Designing a nanobody against a putative transcriptional regulator from Bacteroidota

The target was this regulator, or possibly one domain of it: MKVNLRDRITIKHKKIASLEDIIISYLSEDPKRTITNKVVRALSGEDDVNKVKKAFQKLRKLEKIVAVNEEASAFDFAYKIKSLTI

The starting nanobody was: EVQLLESGGGLVQPGGSLRLSCAASGRTVVLLQTGWFRQAPGKGREFVATIDSVFGRTYYGDSVKGRFTISRDNSKNTAYLQMNSLRAEDTAVYYCAASTRYNPGPFRESDANYWGQGTQVTVSS

The two are predicted to dock like this:
């Protein structure tokens, strides 16, 4: 069975979009949103936990996200978008 | 809220250059995309260029690609549009726009939360 062109374009677009793009786009819809590794994998179709971890690390280094529970020693960090201070 | 102030418009000869500025001021919000649109008399508003504040990626409309360059100075909360090799068809009111939304690719007019009042660019002999 052949996937129609619309479905193939949609699948290709999702696979080309970076994990960082997915994370920021999701968080940017509402400043109260948080996101975890599991949610990123569900949104992106990526099943490699370490690829998502690296995407979070990159965004943290760029100061675009912050961990919600940084004072806890939890394994499953949640992140939110970092507010821009003028 | 956030206010966007464009500057740098004016009259220039074909082949000339102008640099537009878009300074953001006001209450603290996260601006993730900044860009330029333009509107010539009797035409609809056309996407010109965008830069995001996440990765600094840029996108250009086909009619300006290779001639215009968008950039951003984060320390001044200001975006710039360097317009080179100007042509008569570049004559328009140029609007700065910004968004708190992030979508990769060309800046969507529907995503714009804030708009400047516009600055006139006239390219004429």
């Amino acid at each position: 069975m052949k996937v129609n062109l619309r479905d193939r374009i949609t699948i290709k677009h999702k696979k080309i979009a970076s994990l960082e793009d997915i994370i920021i786009s999701y968080l940017s819809e509402d400043p109260k949103r948080t996101i975890t590794n599991k949610v990123v994998r569900a949104l992106s179709g990526e099943d490699d936990v370490n690829k998502v971890k690296k995407a979070f690390q990159k965004l943290r280094k760029l100061e675009k996200i912050v961990a919600v529970n940084e004072e806890a020693s939890a394994f499953d960090f949640a992140y939110k978008i970092k507010s821009l201070t003028i | 809220e956030v206010q966007l102030l464009e500057s740098g418009g004016g009259l220039v000869q074909p082949g000339g250059s102008l640099r537009l500025s878009c300074a953001a001021s006001g209450r603290t919000v996260v601006l993730l995309q900044t860009g330029w649109f333009r509107q010539a008399p009797g035409k609809g508003r056309e996407f010109v260029a965008t830069i995001d504040s996440v990765f600094g990626r840029t996108y250009y409309g086909d009619s300006v690609k290779g001639r215009f360059t968008i950039s951003r100075d984060n320390s001044k909360n200001t975006a710039y549009l360097q317009m080179n090799s100007l042509r008569a068809e570049d004559t328009a009111v140029y609007y700065c726009a910004a968004s708190t939304r992030y979508n990769p690719g060309p800046f969507r007019e529907s995503d714009a939360n804030y708009w400047g009042q516009g600055t006139q660019v006239t390219v004429s002999s």

The site centred on a helical stretch of the target bearing Glu20, Asp21, Ile24, Ser25, Ser28 and Glu29, with Leu59, Lys64, Ile81 and Leu84 alongside. All three binding loops of the nanobody, CDR1 to CDR3, reached it. Numbering is sequential along each chain and follows no antibody scheme.

Nothing here was measured; every structure and effect was predicted. Each design made replacements in the baseline, meaning the best nanobody so far. Residues belong to the nanobody unless marked as the target's.

1. Val30→Thr/Leu32→Gln/Val54→Thr made three hydrophobic residues polar. They had rested on target Leu84, Ile81 and Ile24, respectively. The predicted outcome was a gain in binding, and this design became the baseline. Thr30 kept its partner, Gln32 moved to target Ser28, and Thr54 touched target Lys64 as well as Ile24. Threonine may suit this partly polar spot, though its contribution was not isolated.

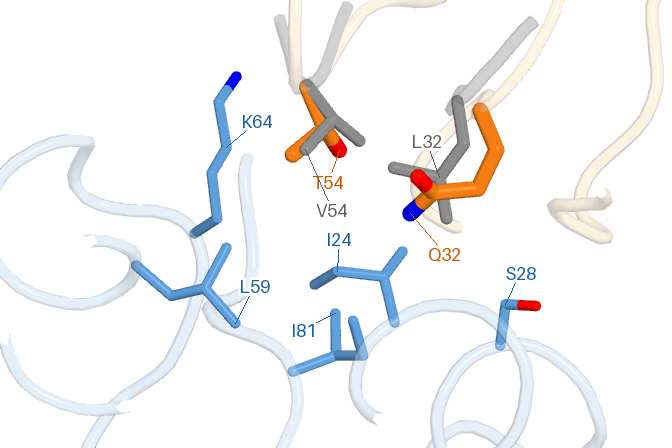
Val54→Thr and Leu32→Gln near target Ile24, Ser28, Lys64 and Ile81, with old side chains gray, new ones orange and target residues blue. The close-ups each come from a single predicted structure, whose polar contacts are dashed; the discussion ignores those that don't recur across predictions.

2. Gln32→Met/Phe55→His/Arg57→Lys/Thr100→His altered two CDR2 contacts: Phe55 had lain against target Glu20 and Leu59, and Arg57 had formed a salt bridge with target Asp21. In predicted binding, the baseline held a large advantage. The variant could not be placed reliably, perhaps because histidine was too polar for the hydrophobic surface under Phe55.

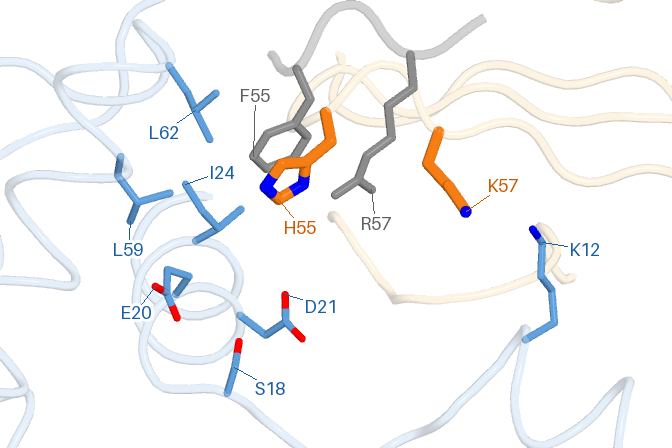
Phe55→His and Arg57→Lys near target Glu20, Asp21 and Leu59.

3. Thr30→Asp/Gln32→Tyr/Thr100→Ile/Tyr102→Glu replaced the CDR3 tyrosine that had covered target Asp21, Ile24 and Ser25 and hydrogen-bonded to that aspartate. Modelled binding deteriorated sharply, and no dependable complex emerged. Glu102 probably sacrificed ring packing while bringing a negative charge toward an acidic partner.

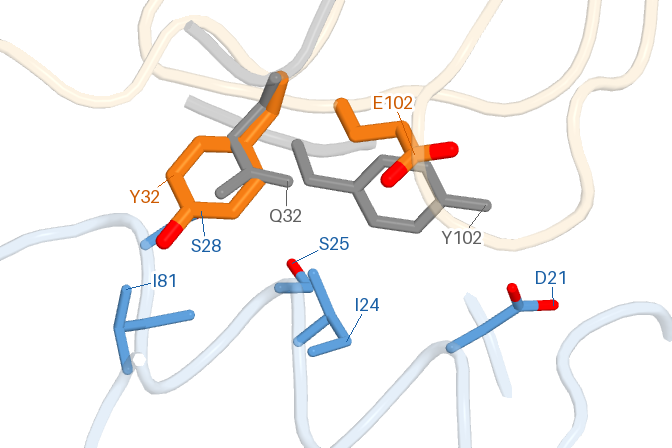
Tyr102→Glu and Gln32→Tyr, overlaid on the baseline pose, near target Asp21, Ile24 and Ser28.

4. Ser53→Glu/Phe55→Glu/Pro104→Asn changed the CDR2 ring, a serine whose backbone had hydrogen-bonded to target Lys64, and a proline resting on target Asp21. The computed outcome was a large loss of binding. The bound arrangement was uncertain, but Glu55 would plausibly be repelled by target Glu20.

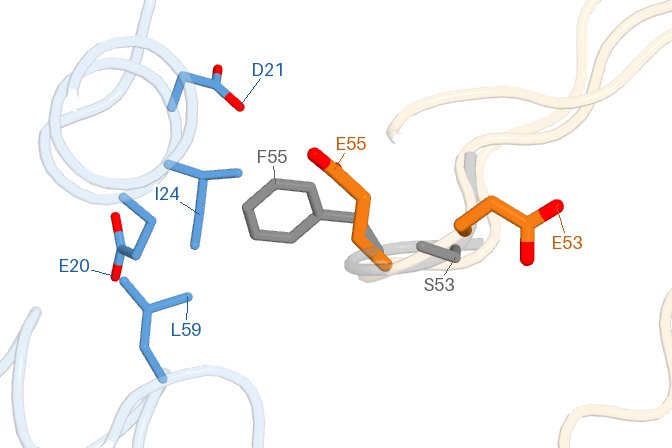
Phe55→Glu and Ser53→Glu, overlaid on the baseline pose, near target Glu20, Asp21 and Leu59.

5. In Thr28→Gln/Thr54→Trp/Thr100→Gln, only Thr54 had made substantial contact, with target Ile24 and Lys64. The predicted advantage lay heavily with the baseline. The variant found no convincing position, and tryptophan may have been too bulky for the space at 54.

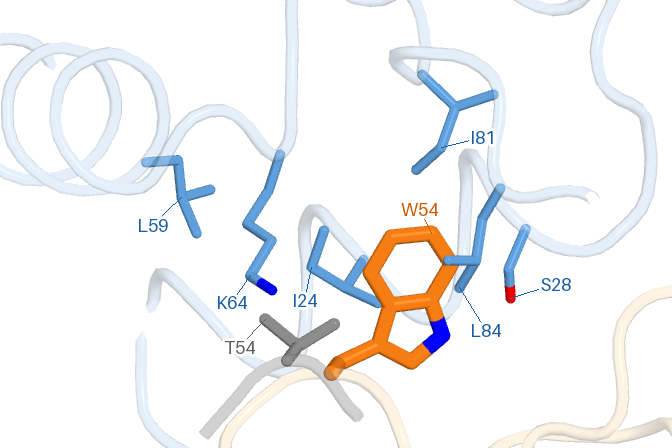
Thr54→Trp near target Ile24, Leu59 and Lys64.

6. Thr54→Val/Arg101→Asn/Asn103→Arg/Phe107→Leu restored the original valine and replaced an arginine that had paired with target Glu29. Predicted binding deteriorated. Val54 no longer reached target Lys64, and Asn101 only grazed target Ser28 and Glu29. Either loss could have mattered, whereas contacts at 103 and 107 were unchanged.

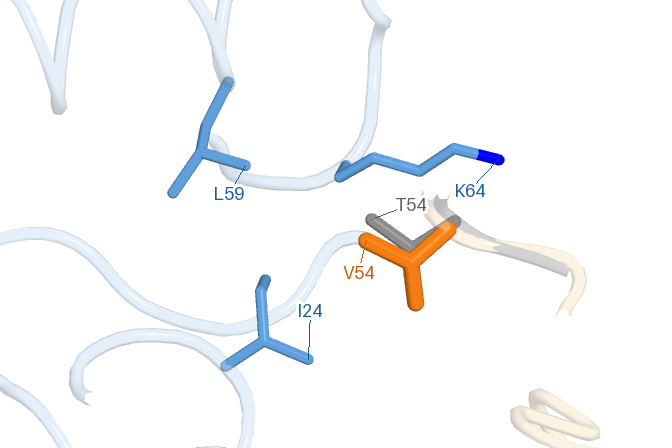
Thr54→Val beside target Ile24, Leu59 and Lys64.

7. Ser53→Glu/Thr100→Tyr/Tyr102→His involved the hydrogen-bond partners of target Lys64 and Asp21, plus Thr100, which had brushed target Ser28. The modelled outcome was a loss of binding. Glu53 and His102 preserved the old contacts, but Thr54 left target Ile24 and Asp52 came close to target Asp21. Repulsion between those aspartates may have contributed.

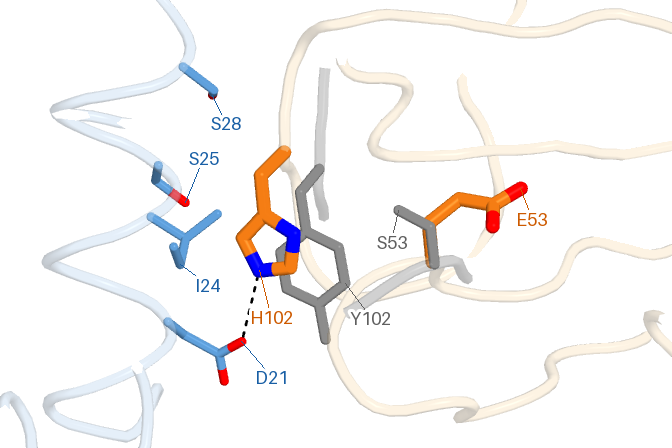
Tyr102→His and Ser53→Glu with target Asp21, Ile24, Ser25 and Ser28.

8. Ser53→Asp/Arg101→Asn/Tyr102→Phe/Asn103→Arg changed residues that had bonded to target Lys64, Glu29 and Asp21. The computed comparison favored the baseline. Asp53 gained a salt bridge to target Lys64, but Phe102 lacked the hydroxyl for target Asp21 and Asn101 scarcely reached target Glu29. Thr30 and Thr54 also lost packing. Together, these losses apparently outweighed the new charge pair.

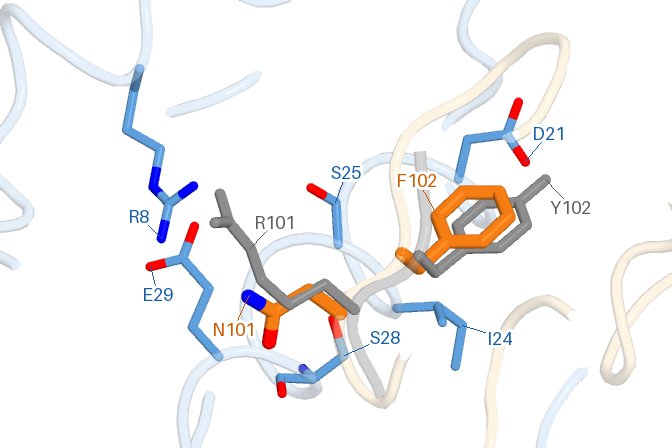
Tyr102→Phe and Arg101→Asn near target Asp21, Ser25 and Glu29.

9. In Gln32→Phe/Gly105→Glu/Phe107→Leu, the glutamine had touched target Ser28, while the other two had no stable partner. Predicted binding improved, and all three replacements entered the baseline. Phe32 spanned target Ile24, Ser28 and Ile81, Phe55 also reached target Ile24, and Glu105 brushed target Lys12 and Ile16. A ring bridging two isoleucines was a likely source of the gain, although it was not tested alone.

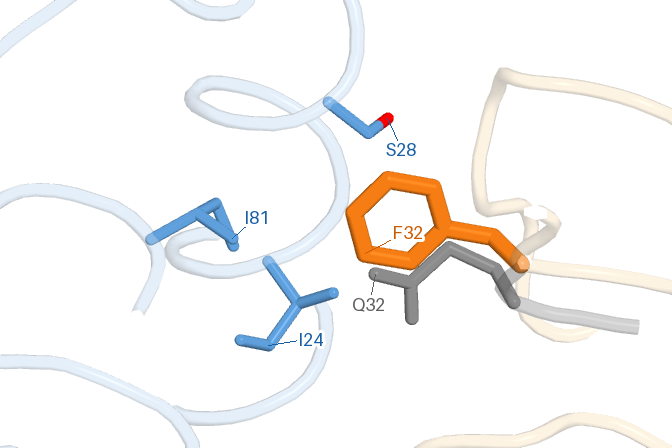
Gln32→Phe near target Ile24, Ser28 and Ile81.

10. Thr30→Ser/Phe55→Ile/Arg101→Thr/Tyr102→Trp exchanged two rings that had touched target Ile24, along with the partners of target Leu84 and Glu29. The expected outcome was a severe loss of binding, with no trustworthy placement. Shape may have mattered, since isoleucine lacks a flat face and tryptophan is larger than tyrosine and has no hydroxyl.

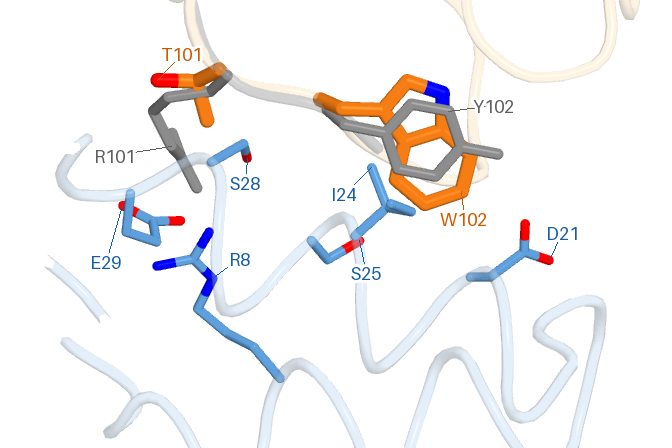
Tyr102→Trp and Arg101→Thr, overlaid on the baseline pose, near target Asp21, Ile24 and Glu29.

11. Phe32→Leu/Gln33→Ile/Thr54→Val returned two neighbors of target Ile24 to their starting identities; Gln33 had made no lasting contact. The advantage in modelled binding went to the baseline. Leu32 reached only target Ile81, Val54 lost target Lys64, and Phe55 slipped off target Ile24. New hydrogen bonds from Thr30 and Asn77 to the target backbone apparently did not offset the thinner packing.

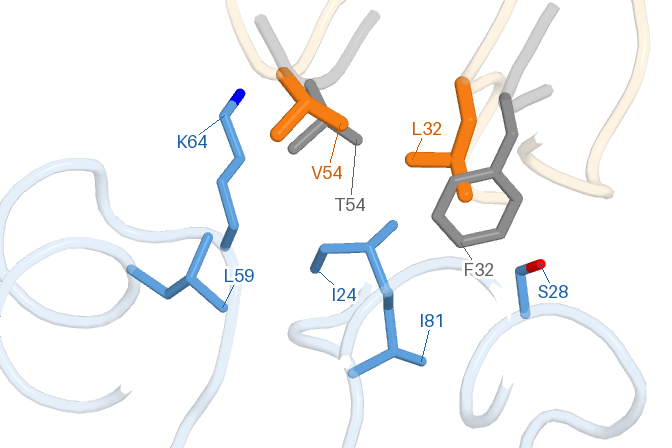
Phe32→Leu and Thr54→Val near target Ile24, Lys64 and Ile81.

12. Arg57→Gln/Arg101→Lys/Glu105→Tyr replaced the arginines paired with target Asp21 and Glu29, and a glutamate at the rim. Predicted binding remained comparable, and the baseline was kept. Lys101 retained its salt bridge, Gln57 and Tyr105 made no lasting contact, and the nanobody shifted on the target. The bridge from 57 therefore seemed dispensable in this combination.

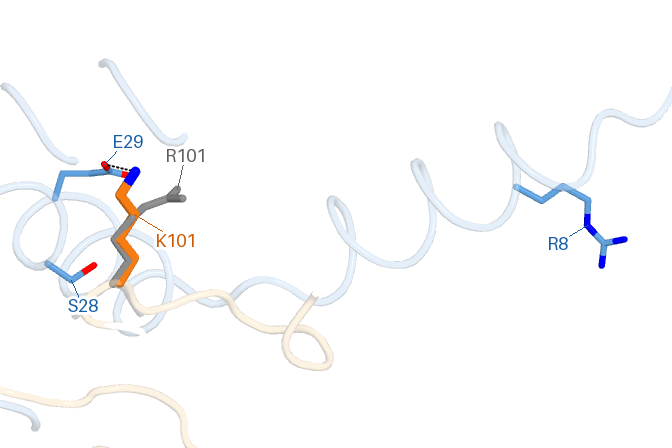
Arg101→Lys near target Arg8, Ser28 and Glu29.

13. Thr30→Asn/Phe55→Asn/Pro104→Leu altered packing against target Leu84, the target patch around Ile24 and Leu59, and target Asp21. The predicted outcome was a large loss of binding. No reliable structure resulted; removing Phe55 was a plausible cause, though losing proline might also have loosened CDR3.

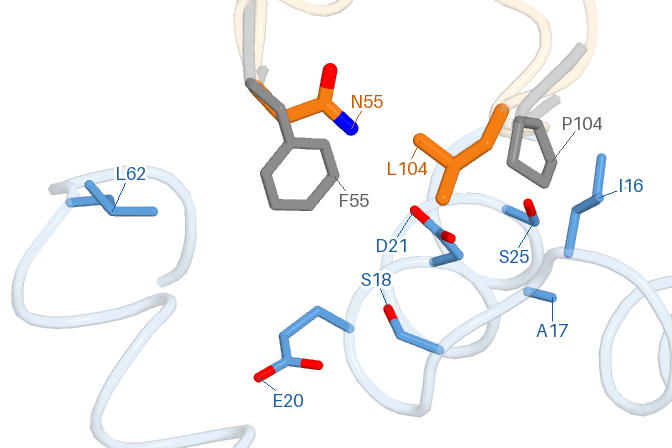
Phe55→Asn and Pro104→Leu, overlaid on the baseline pose, near target Glu20, Asp21 and Leu62.

14. In Gln33→Met/Arg101→Val/Asn103→Lys/Asp111→Glu, the main contact residue was Arg101, which had paired with target Glu29 and sat near target Arg8. The predicted advantage went to the variant, which became the baseline. Val101 still lay against target Glu29, Lys103 grazed target Ser25, and Met33 and Glu111 had no stable partner. Relief of repulsion from target Arg8 may have repaid the lost salt bridge, but the other replacements could also have contributed.

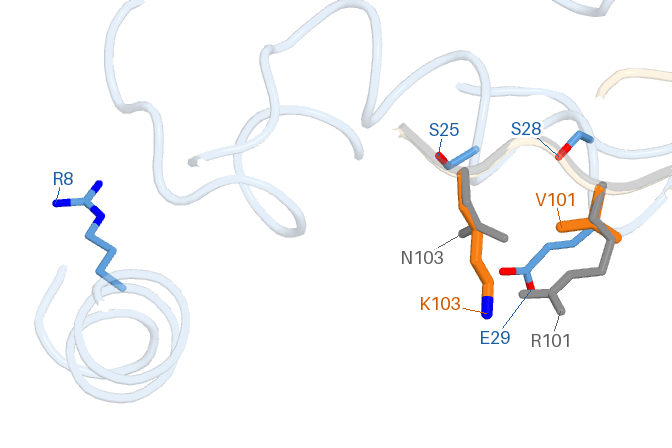
Arg101→Val and Asn103→Lys near target Arg8, Ser25 and Glu29.

15. Thr30→Gln/Thr54→Arg/Phe55→Gly/Arg57→Tyr reworked the CDR2 surface that had met target Glu20, Asp21, Ile24, Leu59 and Lys64. Computed binding deteriorated greatly, leaving the complex unresolved. Glycine presumably left the hydrophobic patch uncovered, while Arg54 would have brought positive charge toward target Lys64.

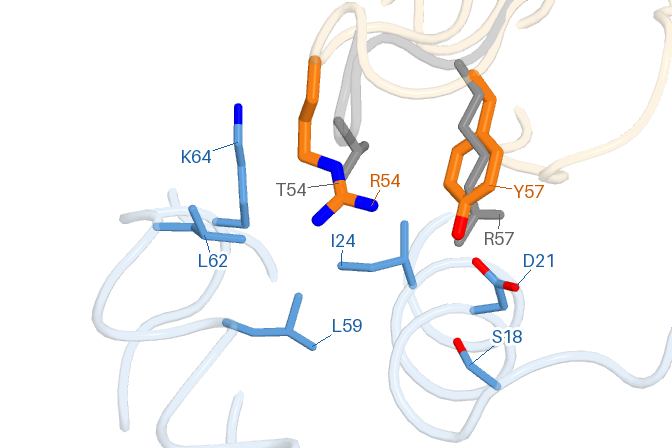
Thr54→Arg and Arg57→Tyr, overlaid on the baseline pose, near target Asp21, Ile24 and Lys64.

16. Val29→Pro/Ser53→Pro/Thr54→Arg changed both partners of target Lys64 and a valine without lasting contact. The modelled outcome was a large loss of binding, with no credible bound arrangement. Arginine may have crowded or repelled that lysine, and the prolines could have distorted their loops.

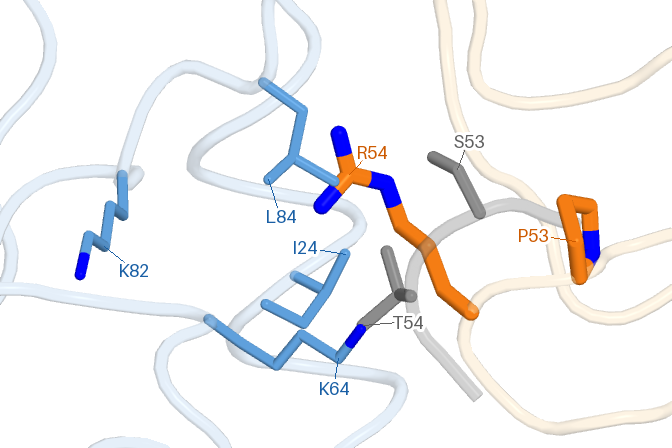
Thr54→Arg and Ser53→Pro near target Ile24 and Lys64.

Design 14 was the best overall, accumulating the changes from designs 1, 9 and 14, and its predicted binding was far better than at the start. It carried Val30→Thr/Leu32→Phe/Gln33→Met/Val54→Thr/Arg101→Val/Asn103→Lys/Gly105→Glu/Phe107→Leu/Asp111→Glu.

Its sequence was: EVQLLESGGGLVQPGGSLRLSCAASGRTVTLFMTGWFRQAPGKGREFVATIDSTFGRTYYGDSVKGRFTISRDNSKNTAYLQMNSLRAEDTAVYYCAASTVYKPEPLRESEANYWGQGTQVTVSS

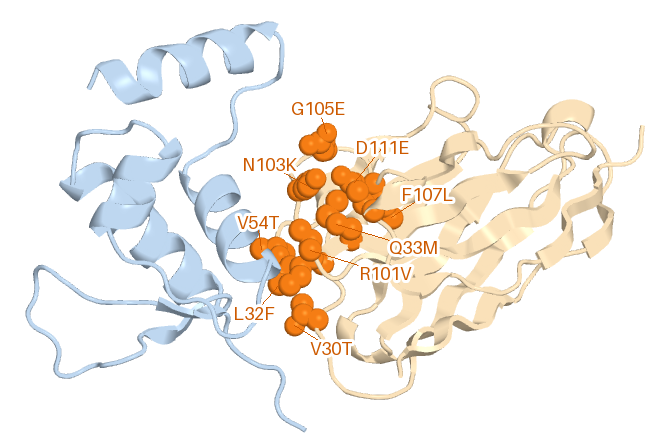
The final complex, with the target pale blue, the nanobody pale orange and side chains that differ from the start as orange spheres.

The predictions favored three aromatic residues around target Ile24: Phe32 extending to target Ile81, Phe55 to target Leu59, and Tyr102 offering its hydroxyl to target Asp21 and backbone hydrogen bonds to target Ser25 and Ser28. They also favored small polar Ser53 and Thr54 beside target Lys64. Position 101 seemed to need contact with target Glu29 but no positive charge. Arg57 and Pro104 completed the interface at target Asp21, though the arginine appeared replaceable.

Because replacements always came in groups, the cautions are inferences. The predictions weighed against replacing Phe55 or Tyr102, against bulky side chains or valine at 54, against acids or proline at 53, and against bringing negative charge close to target Glu20 and Asp21.